# Shaping a nanobody for a DUF4224 domain-containing protein

Target, from Thiomicrorhabdus sp.: MEGLISFALLKKWLGYENKAAVVRWLNDKGISYEIGRNGEPITTKEAINKRLLGEQADEQEFEFEM

Starting nanobody: QVQLVESGGALVQPGGSLRLSCAASGFTLNRYVVRWYRQAPGKEREWVAGMILVLNESSYEDSVKGRFTISRDDARNTVYLQMNSLKPEDTAVYYCNVDRRRDYWGQGTQVTVSS

The predicted pose of the binder on its target:
Amino acid sequence: MEGLISFALLKKWLGYENKAAVVRWLNDKGISYEIGRNGEPITTKEAINKRLLGEQADEQEFEFEM
Amino acid sequence: QVQLVESGGALVQPGGSLRLSCAASGFTLNRYVVRWYRQAPGKEREWVAGMILVLNESSYEDSVKGRFTISRDDARNTVYLQMNSLKPEDTAVYYCNVDRRRDYWGQGTQVTVSS
Repeated sequence: MEGLISFALLKKWLGYENKAAVVRWLNDKGISYEIGRNGEPITTKEAINKRLLGEQADEQEFEFEM
Repeated sequence: QVQLVESGGALVQPGGSLRLSCAASGFTLNRYVVRWYRQAPGKEREWVAGMILVLNESSYEDSVKGRFTISRDDARNTVYLQMNSLKPEDTAVYYCNVDRRRDYWGQGTQVTVSS
């Protein structure tokens, strides 16, 4: 599907061996993702671009409403 | 040995153009996110543009859109920032940052836009 980024691509891109490492990376970067029926993470170009291309303002919650 | 070297900074007149280079050695850029930042005297470093090489996705800070363009040359392991229609407010040290699992920074190249 256009815009979907698979676990296989993430593994190849990042050079990690397993799901846990890829998920940790996604969490460390603040990238939104879903877990598919086979337990594999999947994300989108939009989610990746939002976090990796832009100002360093991925804070969420100064406002804490909160 | 991982190294990033920016080059291409110079003194130019307003309206002029420059092409900055970010060349990597010791690793291959094509799986990295490459970002350009700039820092003017007395100001905080600010993001200018970036490209996720594996996805061929790029984005630009609003004040440079339409004037700056990122491009890549995989054979030379280099990313470029083409800067057109330069303005005095573009004066800064420009830094290349690369990121995948961890990030690396270059030393910076000075761009000065002045009459």

The site spans the target's helical residues Trp13, Leu14, Trp25, Lys29, Lys45, Ile48, Asn49 and Leu52, plus loop residues such as Tyr16 and Leu53. Numbering runs sequentially along each chain, without an antibody scheme. Every structure and effect on binding here is a computational prediction, not a measurement. Each candidate is made from, and compared with, the best design so far, called the parent sequence.

## CDR2 and the target helix around Asn49

Problem: Should I expect E57Q to leave binding intact, or change it?

Solution: Expect a change for the worse. The binder's Glu57 forms a salt bridge with target Lys45 and a hydrogen bond with Asn49. Neutral glutamine keeps only the hydrogen bond and some packing on Lys45, so the lost charge pairing probably explains the drop.

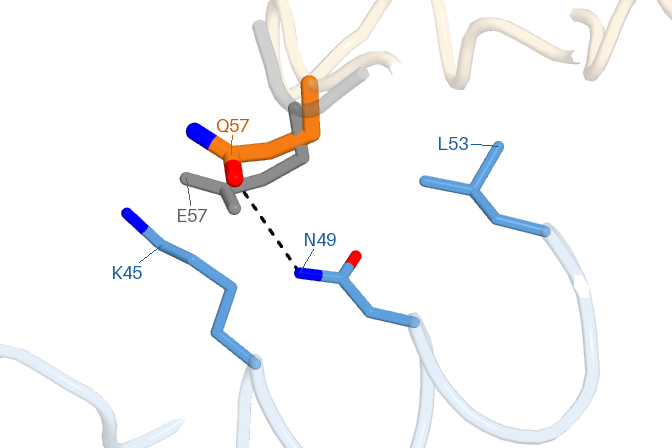
E57Q beside target Lys45, Asn49 and Leu53, with old side chains gray, new ones orange and target residues blue throughout the close-ups. Only one of the repeated predictions is pictured each time, with dashes for its possible hydrogen bonds; the text counts only contacts that most of the models share.

Problem: Would L55Y disrupt binding?

Solution: No, it is predicted to enhance binding and becomes the parent sequence. Leucine rests on target Ile48, whereas tyrosine packs against Lys45 and hydrogen-bonds to Asn49. A ring with a polar group seems to suit this partly polar surface, even though the binder's Glu57 loses its salt bridge and hydrogen bond.

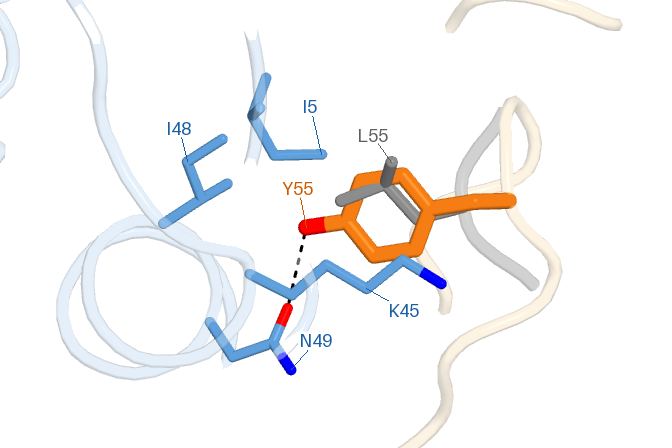
L55Y beside target Ile5, Lys45, Ile48 and Asn49.

Problem: Does V54T bind more tightly or more loosely than the parent sequence?

Solution: Far more loosely, by prediction. The binder's Val54 lies against target Trp13, and with threonine no reliable complex emerges. Trading a methyl for a hydroxyl is a small change, and the contacts do not explain so large an effect.

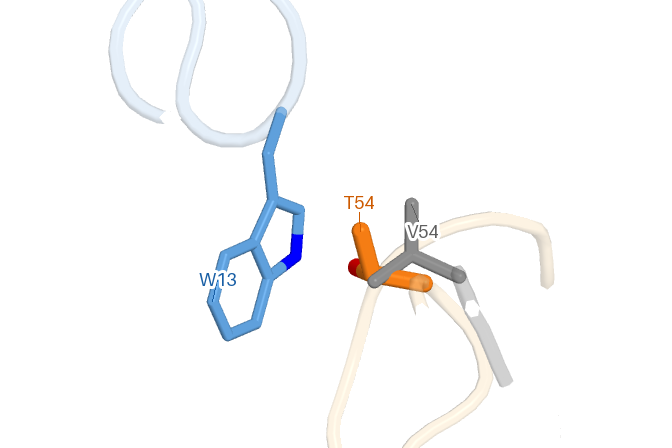
V54T overlaid on the parent's pose, beside target Trp13.

Problem: Should I expect M51N/Y55R/E57L/D99R to change binding?

Solution: Yes, expect it to be much worse, with no trustworthy pose. The mutations put arginines at binder positions facing target Lys45 and Lys29, removing Tyr55's ring and Asp99's salt bridge. Charge repulsion is plausible, but no mutation is isolated.

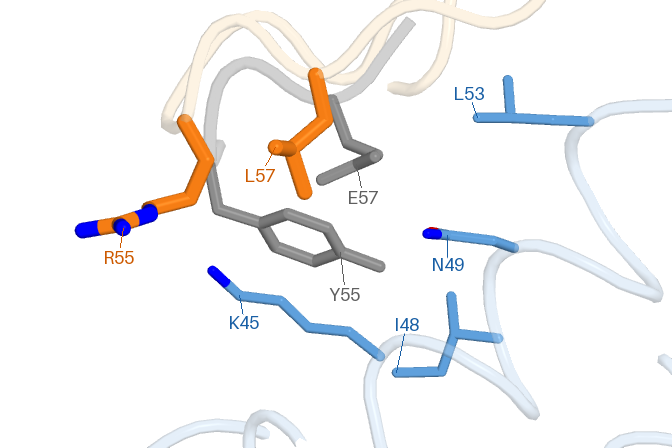
Y55R/E57L overlaid on the parent's pose, near target Lys45, Ile48, Asn49 and Leu53.

## CDR1 and CDR3 around target Trp13 and Leu14

Problem: Would R31Y/S58T/R100L disrupt binding?

Solution: No, predicted binding improves, and all three mutations carry forward. In CDR1, Tyr31 gives up arginine's hydrogen bond to the target's Lys12 backbone but packs on Trp13. In CDR3, Leu100 loses arginine's bonds to the Trp13 and Leu14 backbone while keeping the packing there. Binder position 58 only grazes target Leu53, before and after. Uncharged side chains may suit this hydrophobic patch, though the credit cannot be divided.

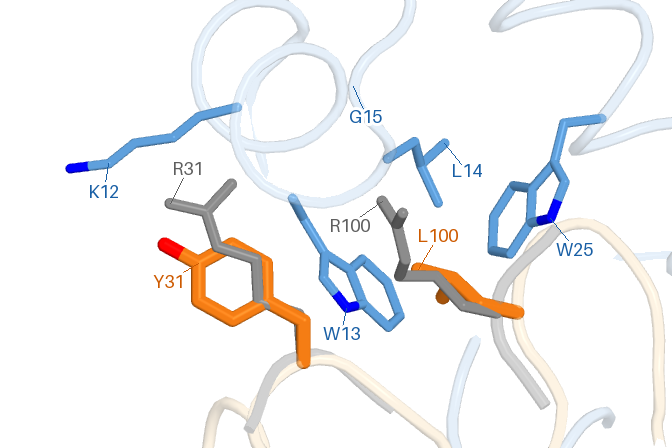
R100L/R31Y beside target Lys12, Trp13, Leu14, Gly15 and Trp25.

Problem: Does Y31E/I52L/Y55E/R101V bind more tightly or more loosely?

Solution: Much more loosely in the prediction, which finds no convincing pose. Two binder rings that pack on target Trp13 and Lys45 become acids, while the side chains against Leu52, Leu53 and Tyr16 change shape. Lost packing is a likely cause.

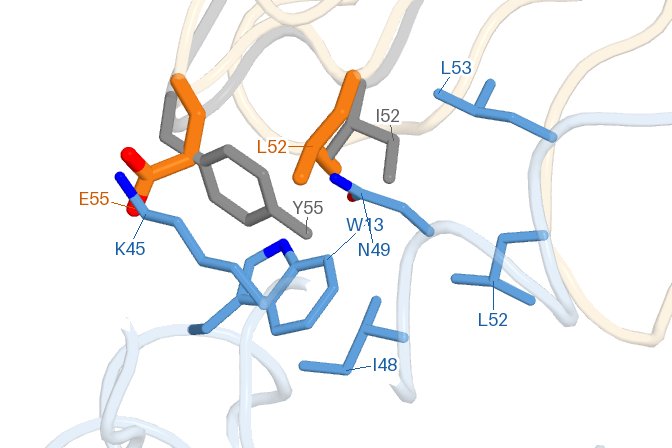
I52L/Y55E overlaid on the parent's pose, near target Trp13, Lys45, Ile48, Asn49, Leu52 and Leu53.

Problem: Should I expect L100F to leave binding intact?

Solution: No, expect a large loss. Phenylalanine still packs on target Trp13 and Leu14, but the binder's backbone hydrogen bond moves from target Trp25 to Lys29. The rigid ring may fit poorly where flexible leucine or arginine can settle.

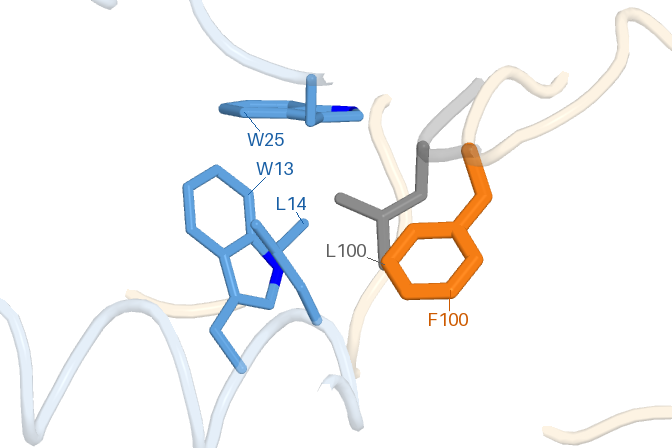
L100F beside target Trp13, Leu14 and Trp25.

Problem: Would Y31N/Y55L/L100R disrupt binding?

Solution: Yes, predicted binding weakens. The binder's Asn31 keeps the backbone hydrogen bond to target Trp13 without the packing, and Leu55 returns to Ile48. Binder Arg100 and Glu57 recover their original polar contacts, which apparently do not make up for undoing much of the earlier progress.

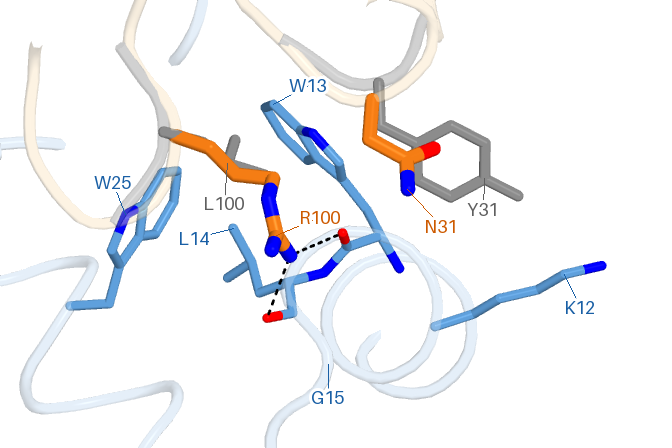
L100R/Y31N beside target Lys12, Trp13, Leu14, Gly15 and Trp25.

## The charged rim and the packing beside it

Problem: With Tyr55 now in the binder, does E57Q bind more tightly or more loosely?

Solution: Neither; predicted binding is about the same, and the parent sequence stays. Glutamine keeps the packing on target Asn49 and Leu53 and adds a hydrogen bond to Asn49. Glutamate has no salt bridge to lose in this parent, which likely explains why the same mutation is now harmless.

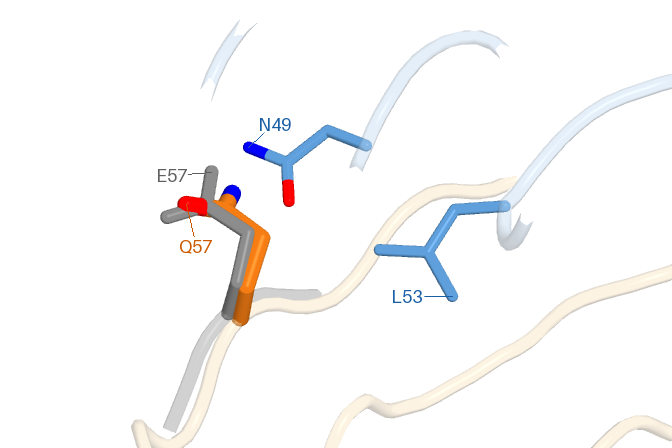
E57Q beside target Asn49 and Leu53.

Problem: Should I expect Y55L/D99E/L100S/R101K to change binding?

Solution: Yes, expect a steep decline, with no dependable pose. The CDR3 charges are conserved, but serine is probably too small to cover target Trp13 and Leu14, and the binder's ring against Lys45 is gone too.

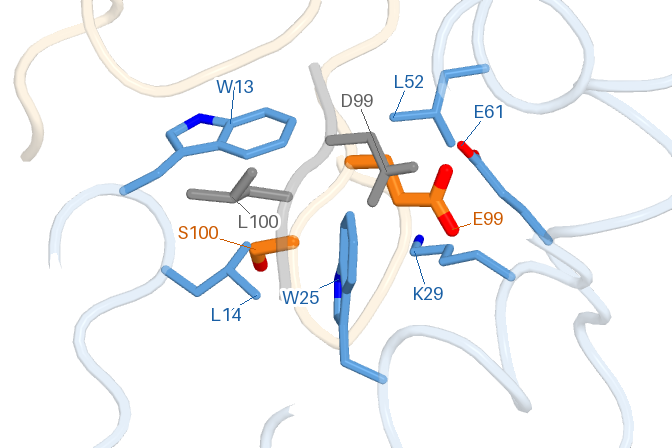
L100S/D99E overlaid on the parent's pose, near target Trp13, Leu14, Trp25, Lys29, Leu52 and Glu61.

Problem: Would Y55W/D99K/R101V/D103N disrupt binding?

Solution: Yes, severely, according to the prediction. The binder's Trp55 reaches target Ile5, Trp13, Lys45 and Ile48, and Val101 touches Leu14 and Tyr16. However, the pose shifts, and Lys99 bonds to the target's Glu59 backbone instead of pairing with Lys29. That charge reversal is a suspect, though it is not tested alone.

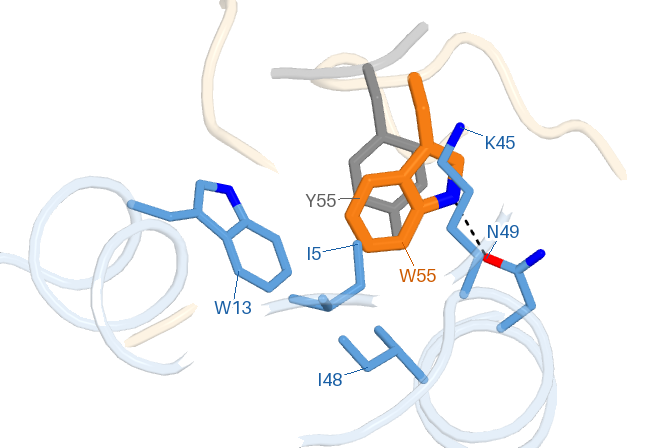
Y55W beside target Ile5, Trp13, Lys45, Ile48 and Asn49.

Problem: Does D103N alone bind more tightly or more loosely?

Solution: Neither, by prediction, so it is not kept. The binder's Asp103 sits near the like-charged target Glu61, while asparagine makes no lasting contact. Any repulsion at this edge appears to cost little.

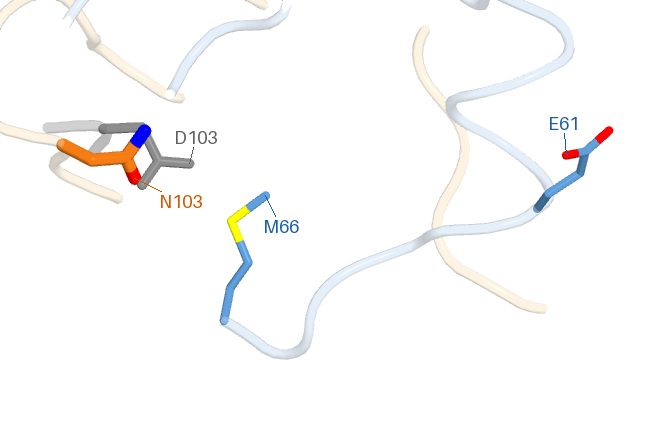
D103N near target Glu61 and Met66.

Problem: Should I expect R35L/G50L/L100V/D103N to leave binding intact?

Solution: No, expect far weaker binding, with no credible pose. Leucine cannot make binder Arg35's hydrogen bond to the target's Leu52 backbone. Added bulk at position 50 may crowd target Leu53, and valine shortens the reach toward Trp13 and Leu14.

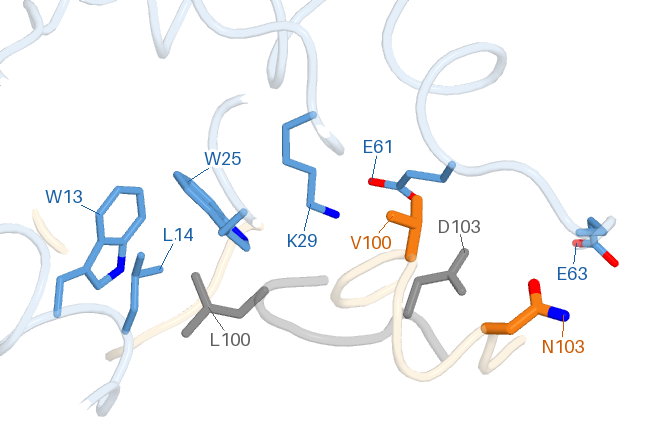
L100V/D103N overlaid on the parent's pose, near target Trp13, Leu14, Trp25, Lys29, Glu61 and Glu63.

Problem: Would Y31V/E57Y/L100V/R101F disrupt binding?

Solution: Yes, the predicted loss is large. Binder positions 31 and 57 keep their partners, but Val100 leaves target Trp13 and Leu14 for Trp25, and Phe101 moves from Tyr16 to Leu14. This rearrangement of CDR3 may be the cost, though four mutations share the blame.

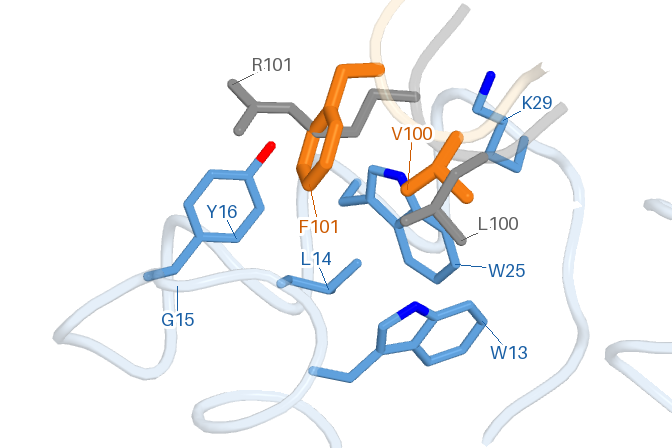
L100V/R101F beside target Trp13, Leu14, Gly15, Tyr16, Trp25 and Lys29.

Problem: Does Y55L alone bind more tightly or more loosely?

Solution: Far more loosely, by prediction, and the pose becomes uncertain. The binder loses tyrosine's packing on target Lys45 and its hydrogen bond to Asn49. Designs with both Leu55 and Arg100 do dock, so the size of this penalty seems to depend on the surrounding sequence.

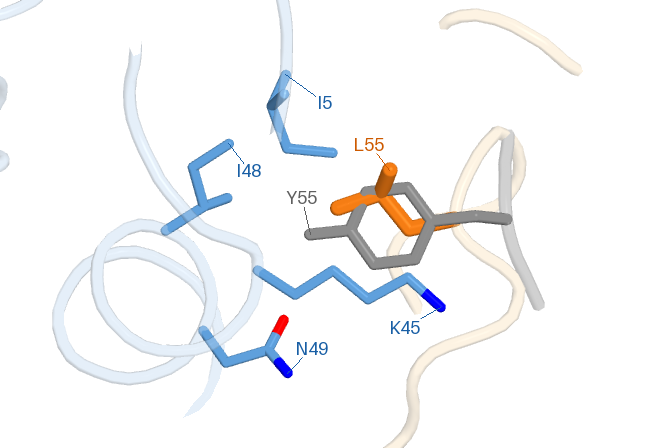
Y55L beside target Ile5, Lys45, Ile48 and Asn49.

Problem: Should I expect D103L to change binding?

Solution: No, expect it to stay about level, leaving the parent sequence in place. Leucine removes the charge near target Glu61 and merely brushes Asp58, again suggesting that this binder position contributes little.

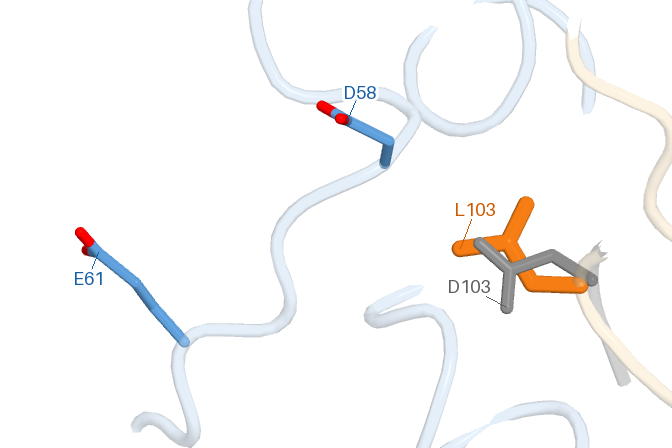
D103L near target Asp58 and Glu61.

Problem: Would L29A/Y31D/Y55L/R101S disrupt binding?

Solution: Yes, predicted binding falls sharply and no reliable pose remains. Y55L does that by itself, so little can be concluded about the binder's smaller side chains facing target Trp13 and Tyr16, or about Leu29, which has no stable target contact.

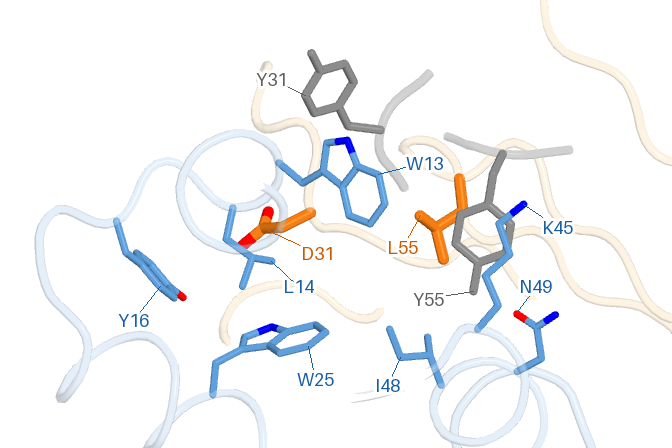
Y55L/Y31D overlaid on the parent's pose, near target Trp13, Leu14, Tyr16, Trp25, Lys45, Ile48 and Asn49.

## CDR2 between target Trp13 and Leu53

Problem: Does Y31N/V54T/Y55W/E57Q bind more tightly or more loosely?

Solution: More tightly, by prediction, and it becomes the parent sequence. The binder's Trp55 spans target Trp13, Lys45 and Ile48 while keeping the hydrogen bond to Asn49. Thr54 gains a hydrogen bond to target Trp13 and Gln57 one to Asn49, while Asn31 gives up packing but keeps its backbone bond. Each mutation has appeared in a weaker candidate, so the combination seems to matter: the larger ring may help seat threonine's hydroxyl.

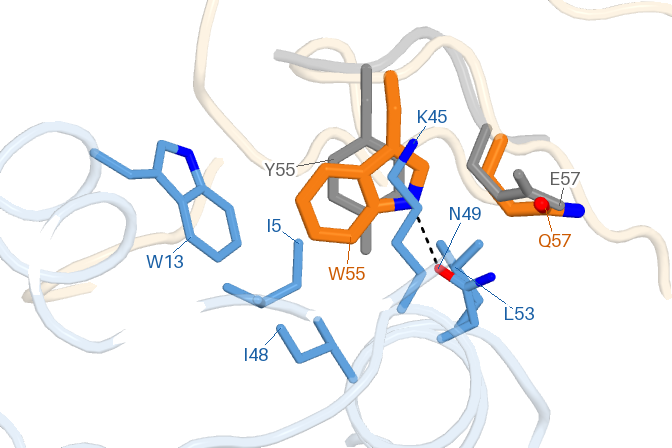
Y55W/E57Q beside target Ile5, Trp13, Lys45, Ile48, Asn49 and Leu53.

Problem: Should I expect G50I/W55D/Q57S/S59F to leave binding intact?

Solution: No, expect a drastic weakening, with no believable pose. Aspartate cannot replace the binder tryptophan's broad packing, and serine may fall short of target Asn49. Isoleucine and phenylalanine could also crowd target Leu53.

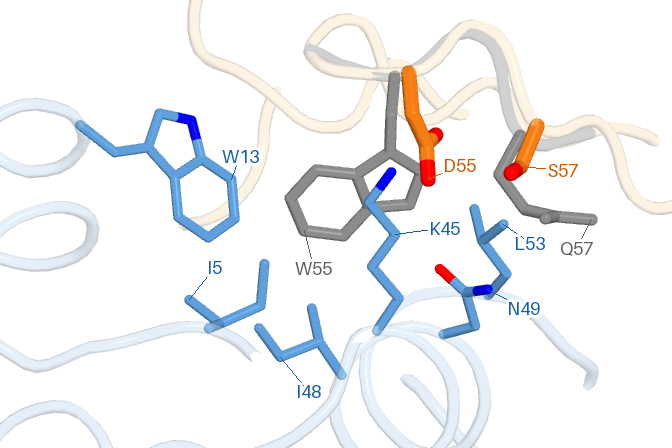
W55D/Q57S overlaid on the parent's pose, near target Ile5, Trp13, Lys45, Ile48, Asn49 and Leu53.

## The whole interface

The best design carries R31N/V54T/L55W/E57Q/S58T/R100L. It has a confidently modelled interface and is predicted to bind far better than the starting nanobody.

Its sequence: QVQLVESGGALVQPGGSLRLSCAASGFTLNNYVVRWYRQAPGKEREWVAGMILTWNQTSYEDSVKGRFTISRDDARNTVYLQMNSLKPEDTAVYYCNVDLRRDYWGQGTQVTVSS

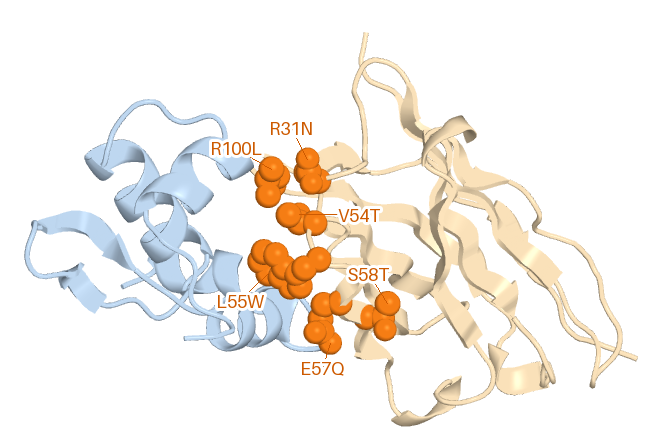
The final complex, with the target pale blue, the binder pale orange and side chains that differ from the start as orange spheres.

The predictions favor a large aromatic side chain with a hydrogen-bonding group at binder position 55, against target Lys45 and Asn49. At position 100 they favor leucine on target Trp13 and Leu14, with its backbone bonded to Trp25. Positions 54 and 57 depend on their neighbors: threonine succeeds in the combination containing Trp55, and glutamine is tolerated once the Lys45 salt bridge is gone. Position 31 keeps a backbone bond to target Trp13 with several side chains, and position 103 is permissive.

The best design also retains binder Val33, Arg35, Trp47, Ile52 and Ser59 along target Leu52 to Glu55, Asp99 paired with Lys29, and Arg101 on Tyr16. The predictions argue against returning to leucine at 55 or placing phenylalanine at 100. On weaker evidence from combined mutations, they also disfavor charge at 55, short side chains at 100, positive charge at 99 and bulk at 50.